Client: The target is a helix-turn-helix domain-containing protein from Nocardioides.

Target sequence: MPADSFDPDVKEAARARLRARAEETRRKASPELTARQVAGLLGCPVSRVIDWAGSEALYAFASEEGLRFPEWQFPDGQRVPYLDLVLPSFGAATRHPYTVEGFLADVPHEELDDLTAVQWLIRGGHPEPVVQLAMSVARGF

Starting minibinder: SDDVVAKRFKFYPINDDLDDDDLLIILSMNFYKLKQELKRAKKRGDDEKVKEIEKKLKDEKKFLKLVIRLIREDREN

Predicted structure:
């Protein structure tokens, strides 16, 4: 019997560590905007923001109070281009906002000249290398 | 409109609502992040940072194995 895997103290420590990691990830995450706030930021109707969420041209996730749009996708008040090509490449991982933010906005990628995906795309970088990297991460190495 | 769109998007759980696939996705991203940091540290010759990151990768693997066993134990109980 593997005593370490069934030890109540080890189980509780592992659960506490998971909870702490989740809380730290949430605390560090980009601020989340409402659709109305995004519409104001972009100077467009709210219906346009909703349409972009539906087509994955903007990243959104649900909360009890409606859709939330992480701020990382609006550098300098402008949309990151090509999200509608990149977001589908995450597969099921797109349901996890912090994984999406981590990959697109937080991590500089060697394959993108040490830029984040957001930096790369905003500067006119081609979306295909980003798509390939997102598919690689979604496969769960 | 918001109600319809909300039905198409999964609520993001904050605490213990994460399922096994969510946890594996989070841990996989952590591995990827550390590997990218390792590449940069090696490129600039920062040997102390390389050692630090390699230790973090080893610890993350141990933690992943523990989490997998915890998930399996809970399912069997």
């Amino acid at each position: 019997m593997p005593a370490d895997s069934f030890d109540p103290d080890v189980k509780e420590a592992a659960r506490a560590r998971l909870r702490a990691r989740a809380e730290e990830t949430r605390r560090k995450a980009s601020p989340e905007l409402t659709a109305r706030q995004v519409a104001g930021l972009l100077g467009c109707p709210v219906s346009r923001v909703i349409d972009w969420a539906g087509s994955e041209a903007l990243y959104a996730f649900a909360s009890e109070e409606g859709l939330r749009f992480p701020e990382w996708q609006f550098p300098d008040g402008q949309r990151v281009p090509y999200l509608d090509l990149v977001l589908p490449s995450f597969g099921a991982a797109t349901r996890h906002p912090y994984t999406v933010e981590g990959f697109l906005a937080d991590v500089p990628h060697e394959e993108l000249d040490d830029l984040t995906a957001v930096q790369w795309l905003i500067r006119g970088g081609h979306p295909e290398p980003v798509v390939q990297l997102a598919m690689s991460v979604a496969r769960g190495f | 409109s918001d109600d319809v769109v909300a039905k198409r998007f999964k609520f993001y759980p904050i605490n213990d609502d994460l399922d096994d696939d969510d946890l594996l996705i989070i841990l996989s991203m952590n591995f990827y992040k550390l590997k990218q940091e390792l590449k940069r540290a090696k490129k600039r010759g920062d040997d102390e940072k390389v050692k630090e990151i390699e230790k973090k990768l080893k610890d993350e693997k141990k933690f992943l194995k523990l989490v997998i066993r915890l998930i399996r134990e809970d399912r069997e109980n």

Consultant: All structures and binding effects here are computational predictions, with no experimental measurements behind them.

Client: Is the binder predicted to bind better with Ile26→Phe + Arg40→Met?

Consultant: No, worse. Phe26, in the first helix, reaches the target's Ala22 and Thr25, where isoleucine had no steady contact. Met40 still lies against the target's Pro108 and Asp114 but loses arginine's hydrogen bond to the Pro108 backbone, which may outweigh the new packing.

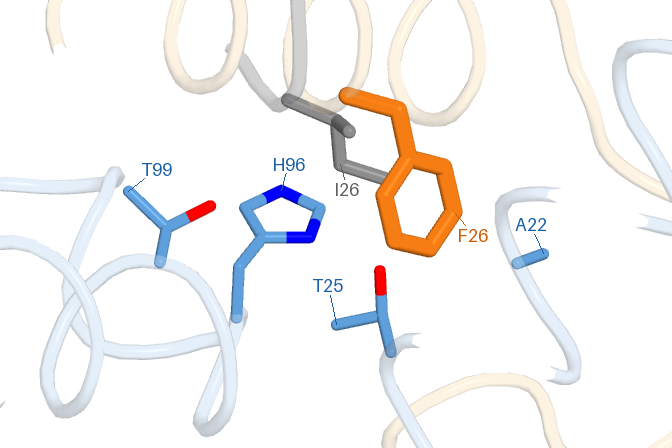
Ile26→Phe near the target's Ala22 and Thr25, with the old side chain gray, the new one orange and target residues blue. Only one of the repeated predictions is pictured each time, with dashes for its possible hydrogen bonds; some don't hold up in repeat predictions, and the text doesn't count them.

Client: Say whether Gln36→Leu + Arg69→His hurts or helps predicted binding.

Consultant: It hurts. Gln36 hydrogen-bonds to the target's Glu111 and Glu110 backbone; leucine's side chain cannot, and only rests against Pro108. Arg69 merely grazed the target's Ser5, so the lost hydrogen bonds seem the likelier cause.

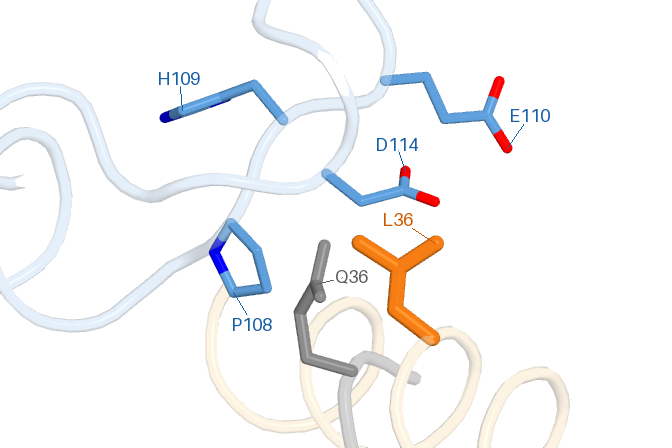
Gln36→Leu beside the target's Pro108 and Glu110.

Client: Would Leu18→Thr + Leu70→Asp make the binder better?

Consultant: Probably not; the prediction is worse, and the pose shifts. Binder position 18 makes no steady contact either way. Leu70, in the second helix, lay along the target's Lys11 and Arg15, probably suiting their hydrocarbon stems. Asp70 meets only Val10, a poor partner for a charge.

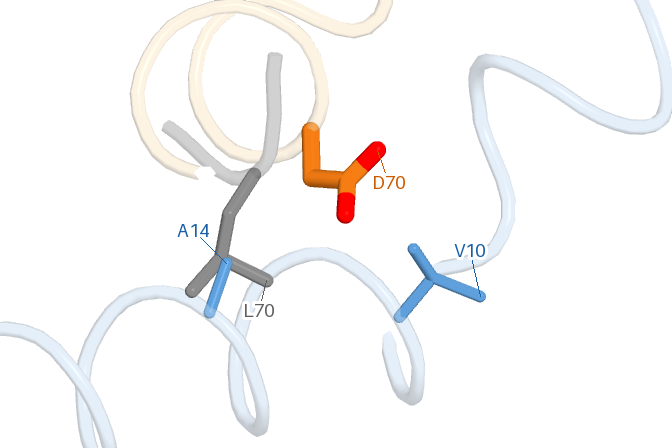
Leu70→Asp with the target's Val10 and Ala14.

Client: Does Tyr32→Glu + Leu66→Met improve computed binding?

Consultant: No, it is far worse. Tyr32 hydrogen-bonds to the target's His109 and packs against it and Val137, whereas glutamate holds on to nothing. Met66 trades the target's Ala14 for Phe6. I suspect the missing ring matters most.

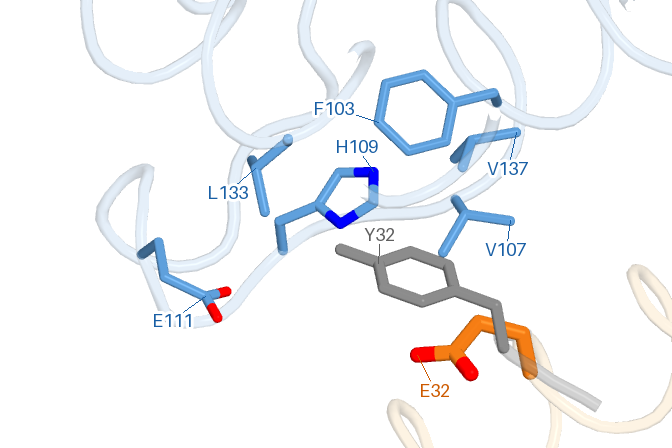
Tyr32→Glu near the target's His109 and Val137.

Client: Does Lys10→Ala + Leu18→Phe help or hurt in the model?

Consultant: It helps, and this variant becomes the parent. Phe18, in the binder's loop, nestles against the target's Ala22, Thr25, Arg26 and Tyr98, apparently filling a surface leucine left unused. Ala10 keeps contact with the target's Arg95 and adds a backbone hydrogen bond to Ala62. Either mutation could be responsible.

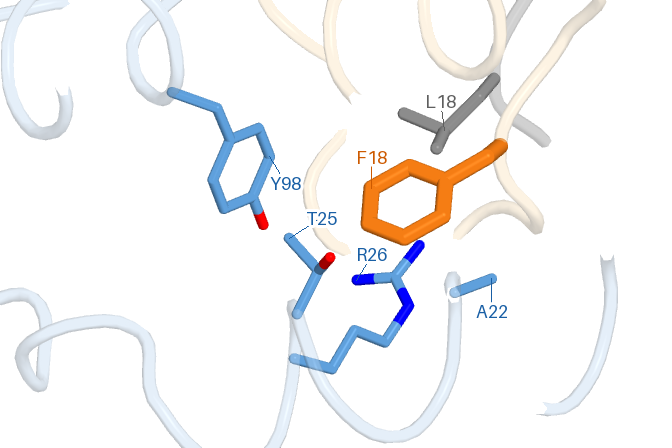
Leu18→Phe among the target's Ala22, Thr25, Arg26 and Tyr98.

Client: Would Ile26→Ser + Ser28→Ile improve on that parent?

Consultant: Probably not; it looks worse. Ile26 now touches the target's Thr25, and the smaller serine lets go. Ile28 settles against the target's Phe141, which serine only brushed, but that does not appear to compensate.

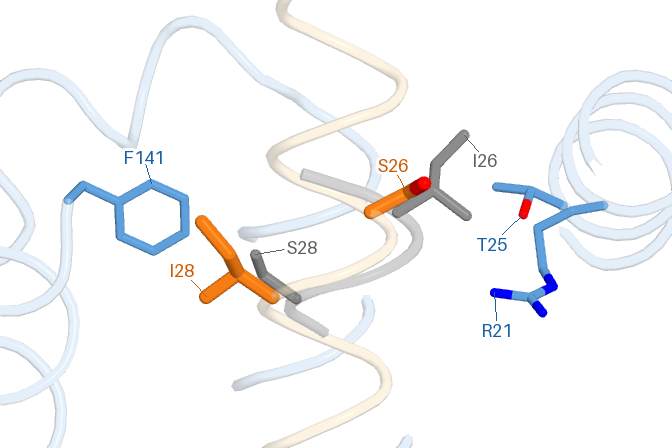
Ile26→Ser + Ser28→Ile with the target's Arg21, Thr25 and Phe141.

Client: Is binding expected to be stronger with Val5→Ala + Tyr12→Ala?

Consultant: No, much weaker. Binder position 5 stays off the interface. Tyr12, however, lies against the target's Phe61, Pro97 and Tyr98, with a backbone hydrogen bond to Ala62. Alanine only skims Ala62, and neighboring loop contacts vanish too, suggesting that the ring anchors the loop.

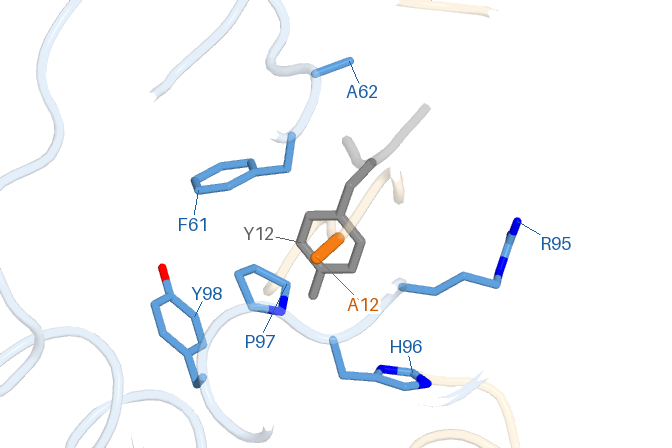
Tyr12→Ala beside the target's Phe61, Ala62, Pro97 and Tyr98.

Client: Tell me whether Tyr12→Glu + Lys43→Arg hurts or helps.

Consultant: It is predicted to hurt, and the pose moves. Glu12 keeps none of tyrosine's contacts, plausibly because a charge suits that ring-lined patch poorly. Arg43 retains lysine's salt bridge to the target's Glu110 and adds Asp114, without rescuing the variant.

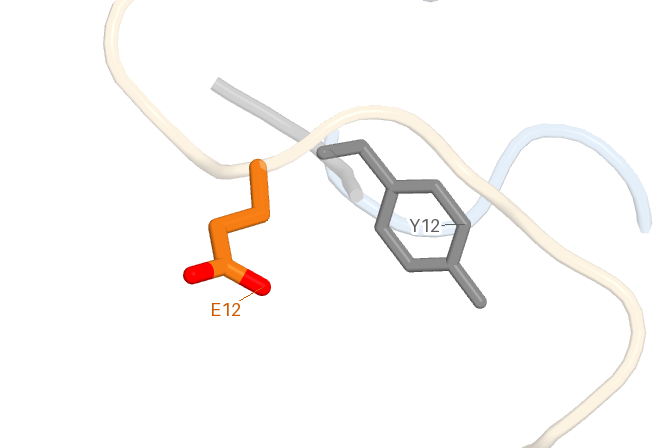
Tyr12→Glu, with no target residue close enough to be drawn.

Client: Would Asp22→Thr + Lys43→Arg make a better binder?

Consultant: Probably, yes; the prediction improves, so both mutations join the parent. Asp22 hardly reached the target's His96, while Thr22 hydrogen-bonds to it and packs against Tyr98. Arg43 again bridges the target's Glu110 and Asp114, as its broad, positively charged tip allows. Their separate shares are unknown.

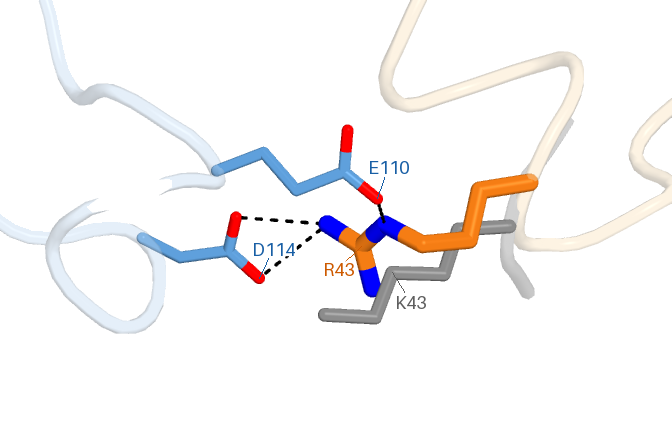
Lys43→Arg with the target's Glu110 and Asp114.

Client: Does the modelled binder bind better with Ala10→Gly + Phe11→Ile?

Consultant: No, far worse. Gly10 loses the backbone hydrogen bond to the target's Ala62. Phe11 covered the target's Ala62, Ser63 and Glu64; Ile11 moves to Ala60, Phe61 and Leu67, which the binder's Phe9 abandons. The loop seems to slip, perhaps helped by glycine's flexibility.

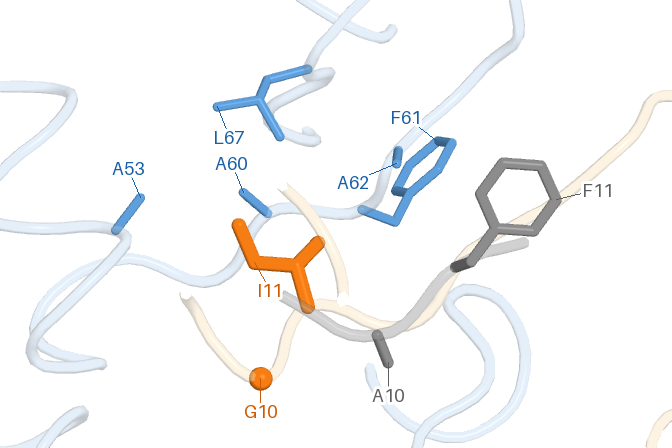
Ala10→Gly + Phe11→Ile near the target's Ala60, Phe61, Ala62 and Leu67.

Client: Is Tyr32→Leu + Gln36→Ala predicted to help or hurt?

Consultant: It hurts badly. Leu32 keeps the target's Val107 but gives up Phe103 and His109, hydrogen bond included. Ala36 touches the target's Pro108 instead of Val107. Together with the glutamate variant, this suggests position 32 needs more than hydrophobicity, though neither isolates it.

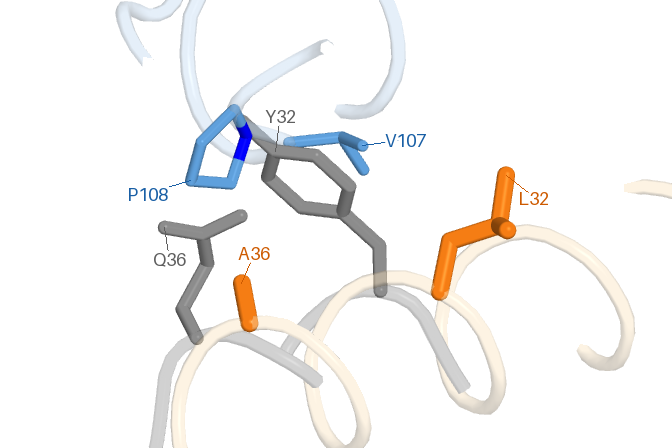
Tyr32→Leu + Gln36→Ala beside the target's Val107 and Pro108.

Client: Would Phe11→Ile + Asp59→Ser be an improvement?

Consultant: Probably not; it looks far worse. Ile11 retains only the target's Ala62, and the binder's Ile14 and Asn15 lose backbone hydrogen bonds to Glu64. Uncharged Ser59 cannot maintain aspartate's salt bridge with the target's Arg17. Both losses may count.

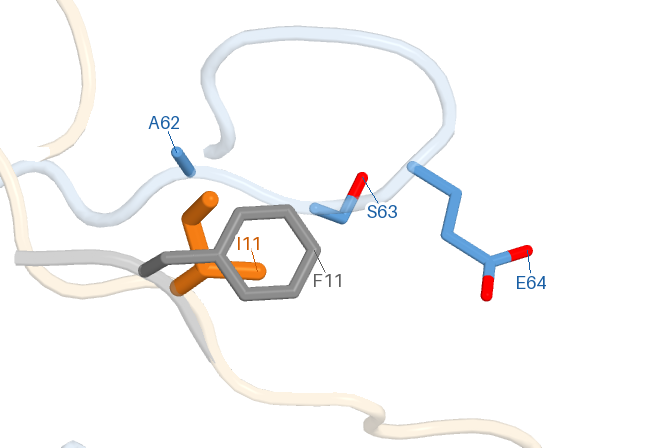
Phe11→Ile along the target's Ala62, Ser63 and Glu64.

Client: Does Lys33→Gln + Lys39→Leu strengthen predicted binding?

Consultant: No, it weakens it. Gln33 touches the target's Val107 just as lysine did. Lys39 formed salt bridges with the target's Glu110 and Glu111, while leucine finds no steady partner. That acidic patch appears to favor a positive charge.

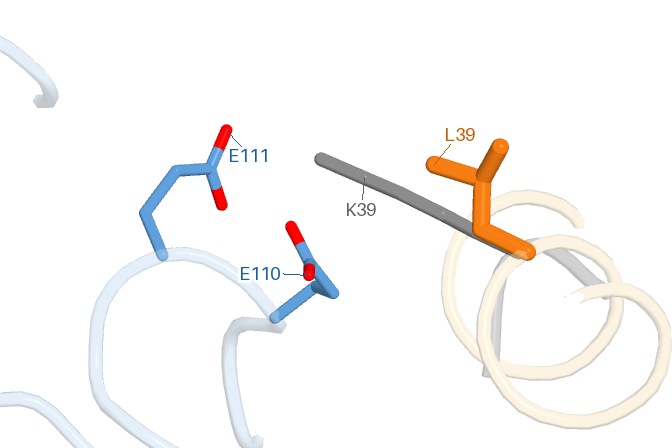
Lys39→Leu near the target's Glu110 and Glu111.

Client: Say whether Pro13→Asp + Leu70→Ile hurts or helps the computed binding.

Consultant: It hurts. Pro13 only grazed the target's Glu64; aspartate puts a like charge beside it, and neighboring binder Ile14 loses contacts there. Ile70 keeps the target's Phe6 and Lys11 but not Ala14 and Arg15. Repulsion and a poorer fit are both plausible.

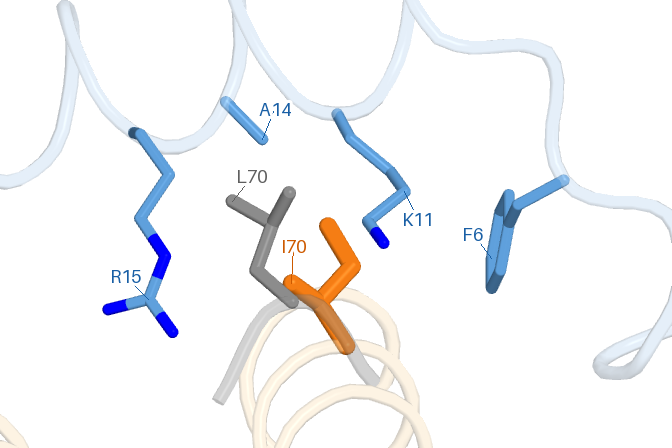
Leu70→Ile with the target's Phe6, Lys11, Ala14 and Arg15.

Client: Would Gln36→His + Phe63→Tyr make the binder better?

Consultant: Probably, yes; it is predicted to bind better and becomes the parent. Gln36 was by now touching only the target's Val107. His36 also packs against Pro108 and hydrogen-bonds to its backbone, combining a flat ring with polarity. Tyr63 keeps phenylalanine's contacts with the target's Arg17 and Leu18 and adds Arg21. Either could explain the gain.

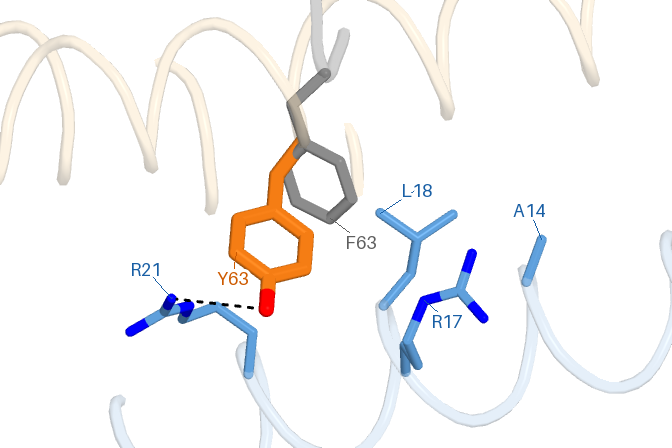
Phe63→Tyr against the target's Arg17, Leu18 and Arg21.

Client: Is the binder expected to bind better with Ile25→His + Asn30→Tyr?

Consultant: No, worse. His25 keeps isoleucine's packing against the target's His96 and Phe141, adding hydrogen bonds to His96 and Thr99. Tyr30 exchanges asparagine's hydrogen bond to the target's Thr25 for contact with Arg21. That exchange may be costly, but the contacts give no clear explanation.

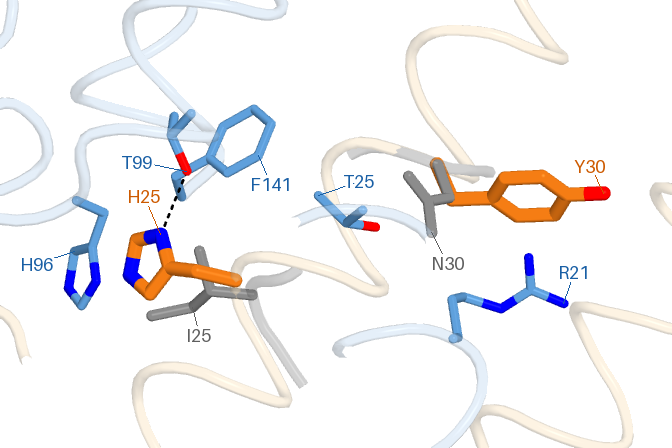
Ile25→His + Asn30→Tyr with the target's Arg21, Thr25, His96, Thr99 and Phe141.

Client: Does Pro13→Asp + Ile25→His help or hurt the prediction?

Consultant: It hurts. Asp13 loses proline's backbone hydrogen bond to the target's Arg26 and again sits near Glu64, with binder Ile14 losing contacts as before. His25 hydrogen-bonds to the target's His96 but swaps Phe141 for Ala93. The recurring disruption points toward charge repulsion, without clearing histidine.

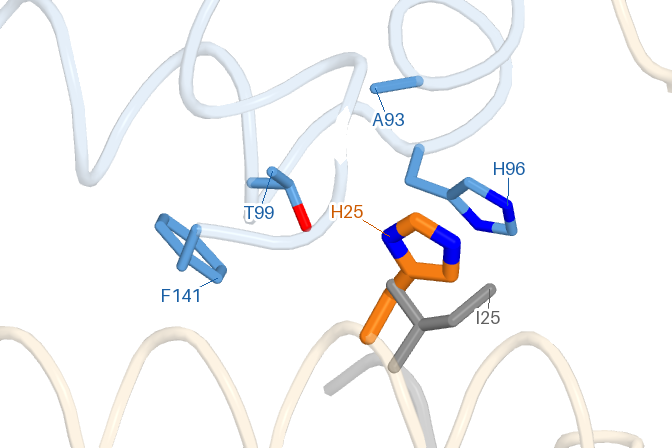
Ile25→His near the target's Ala93, His96 and Phe141.

Client: Would Phe11→Ile + Asn30→Tyr improve the binder?

Consultant: Probably not; it looks worse. Ile11 keeps the target's Ser63 and Glu64 and adds Ala62, yet the binder's Phe9 comes away from Ala53, Ala60 and Leu67. Each Ile11 variant disturbs loop neighbors, so phenylalanine may help position them. Tyr30 again gives up the target's Thr25 for Arg21.

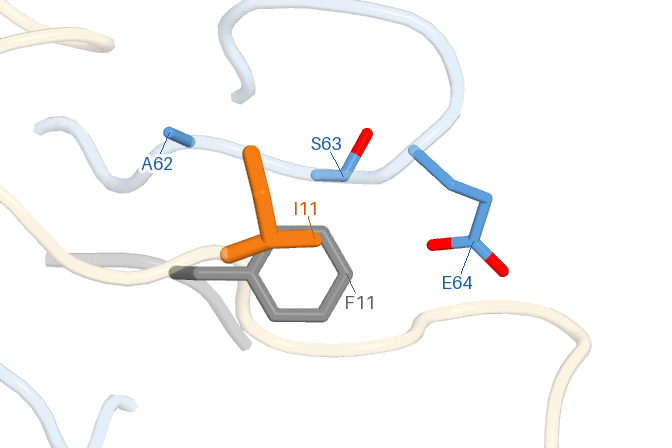
Phe11→Ile beside the target's Ala62, Ser63 and Glu64.

Client: Does Asn30→Tyr + Arg75→Lys give better predicted binding?

Consultant: No, far worse. Binder position 75 has no steady contact with either side chain. Tyr30 once more leans on the target's Arg21 and forfeits the Thr25 hydrogen bond. That makes it the likelier cause, although the contacts don't explain so large a drop.

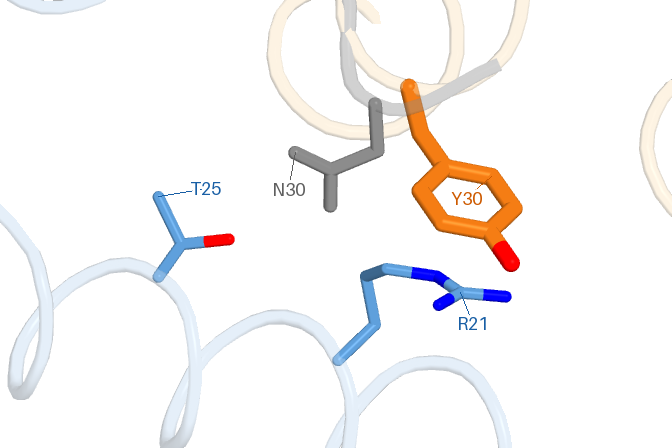
Asn30→Tyr with the target's Arg21 and Thr25.

Client: Which design comes out best overall?

Consultant: The parent carrying Lys10→Ala + Leu18→Phe + Asp22→Thr + Gln36→His + Lys43→Arg + Phe63→Tyr. It is predicted to bind far better than the start, with a confidently modelled interface.

Its sequence: SDDVVAKRFAFYPINDDFDDDTLLIILSMNFYKLKHELKRAKRRGDDEKVKEIEKKLKDEKKYLKLVIRLIREDREN

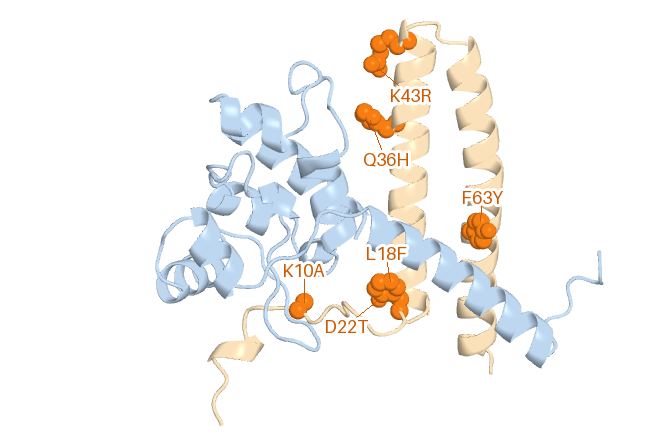
The whole final complex, with the target pale blue, the binder pale orange and side chains that differ from the start as orange spheres.

Client: What does this target want from a binder?

Consultant: The predictions favor a loop rich in aromatics: Phe9, Phe11 and Tyr12 along the target's stretch from Ala60 to Glu64, and Phe18 against its Ala22 and Arg26. Ala10 accompanies backbone pairing with the target's Ala62.

In the first helix, they favor hydrophobic Ile25 and Ile26, a small hydrogen-bonding Asn30, and the polar rings of Tyr32 and His36 near the target's Phe103, Val107 and Pro108. Positive side chains at binder positions 39, 40 and 43 suit the target's acidic Glu110, Glu111 and Asp114. In the second helix, Tyr63 and Leu70 supply packing, while acidic residues pair with the target's arginines and Lys11.

They disfavor removing the rings at binder positions 11, 12 and 32, acids at 13 and 70, and tyrosine at 30. Because mutations come in pairs, each preference is an inference, firmest where several variants agree.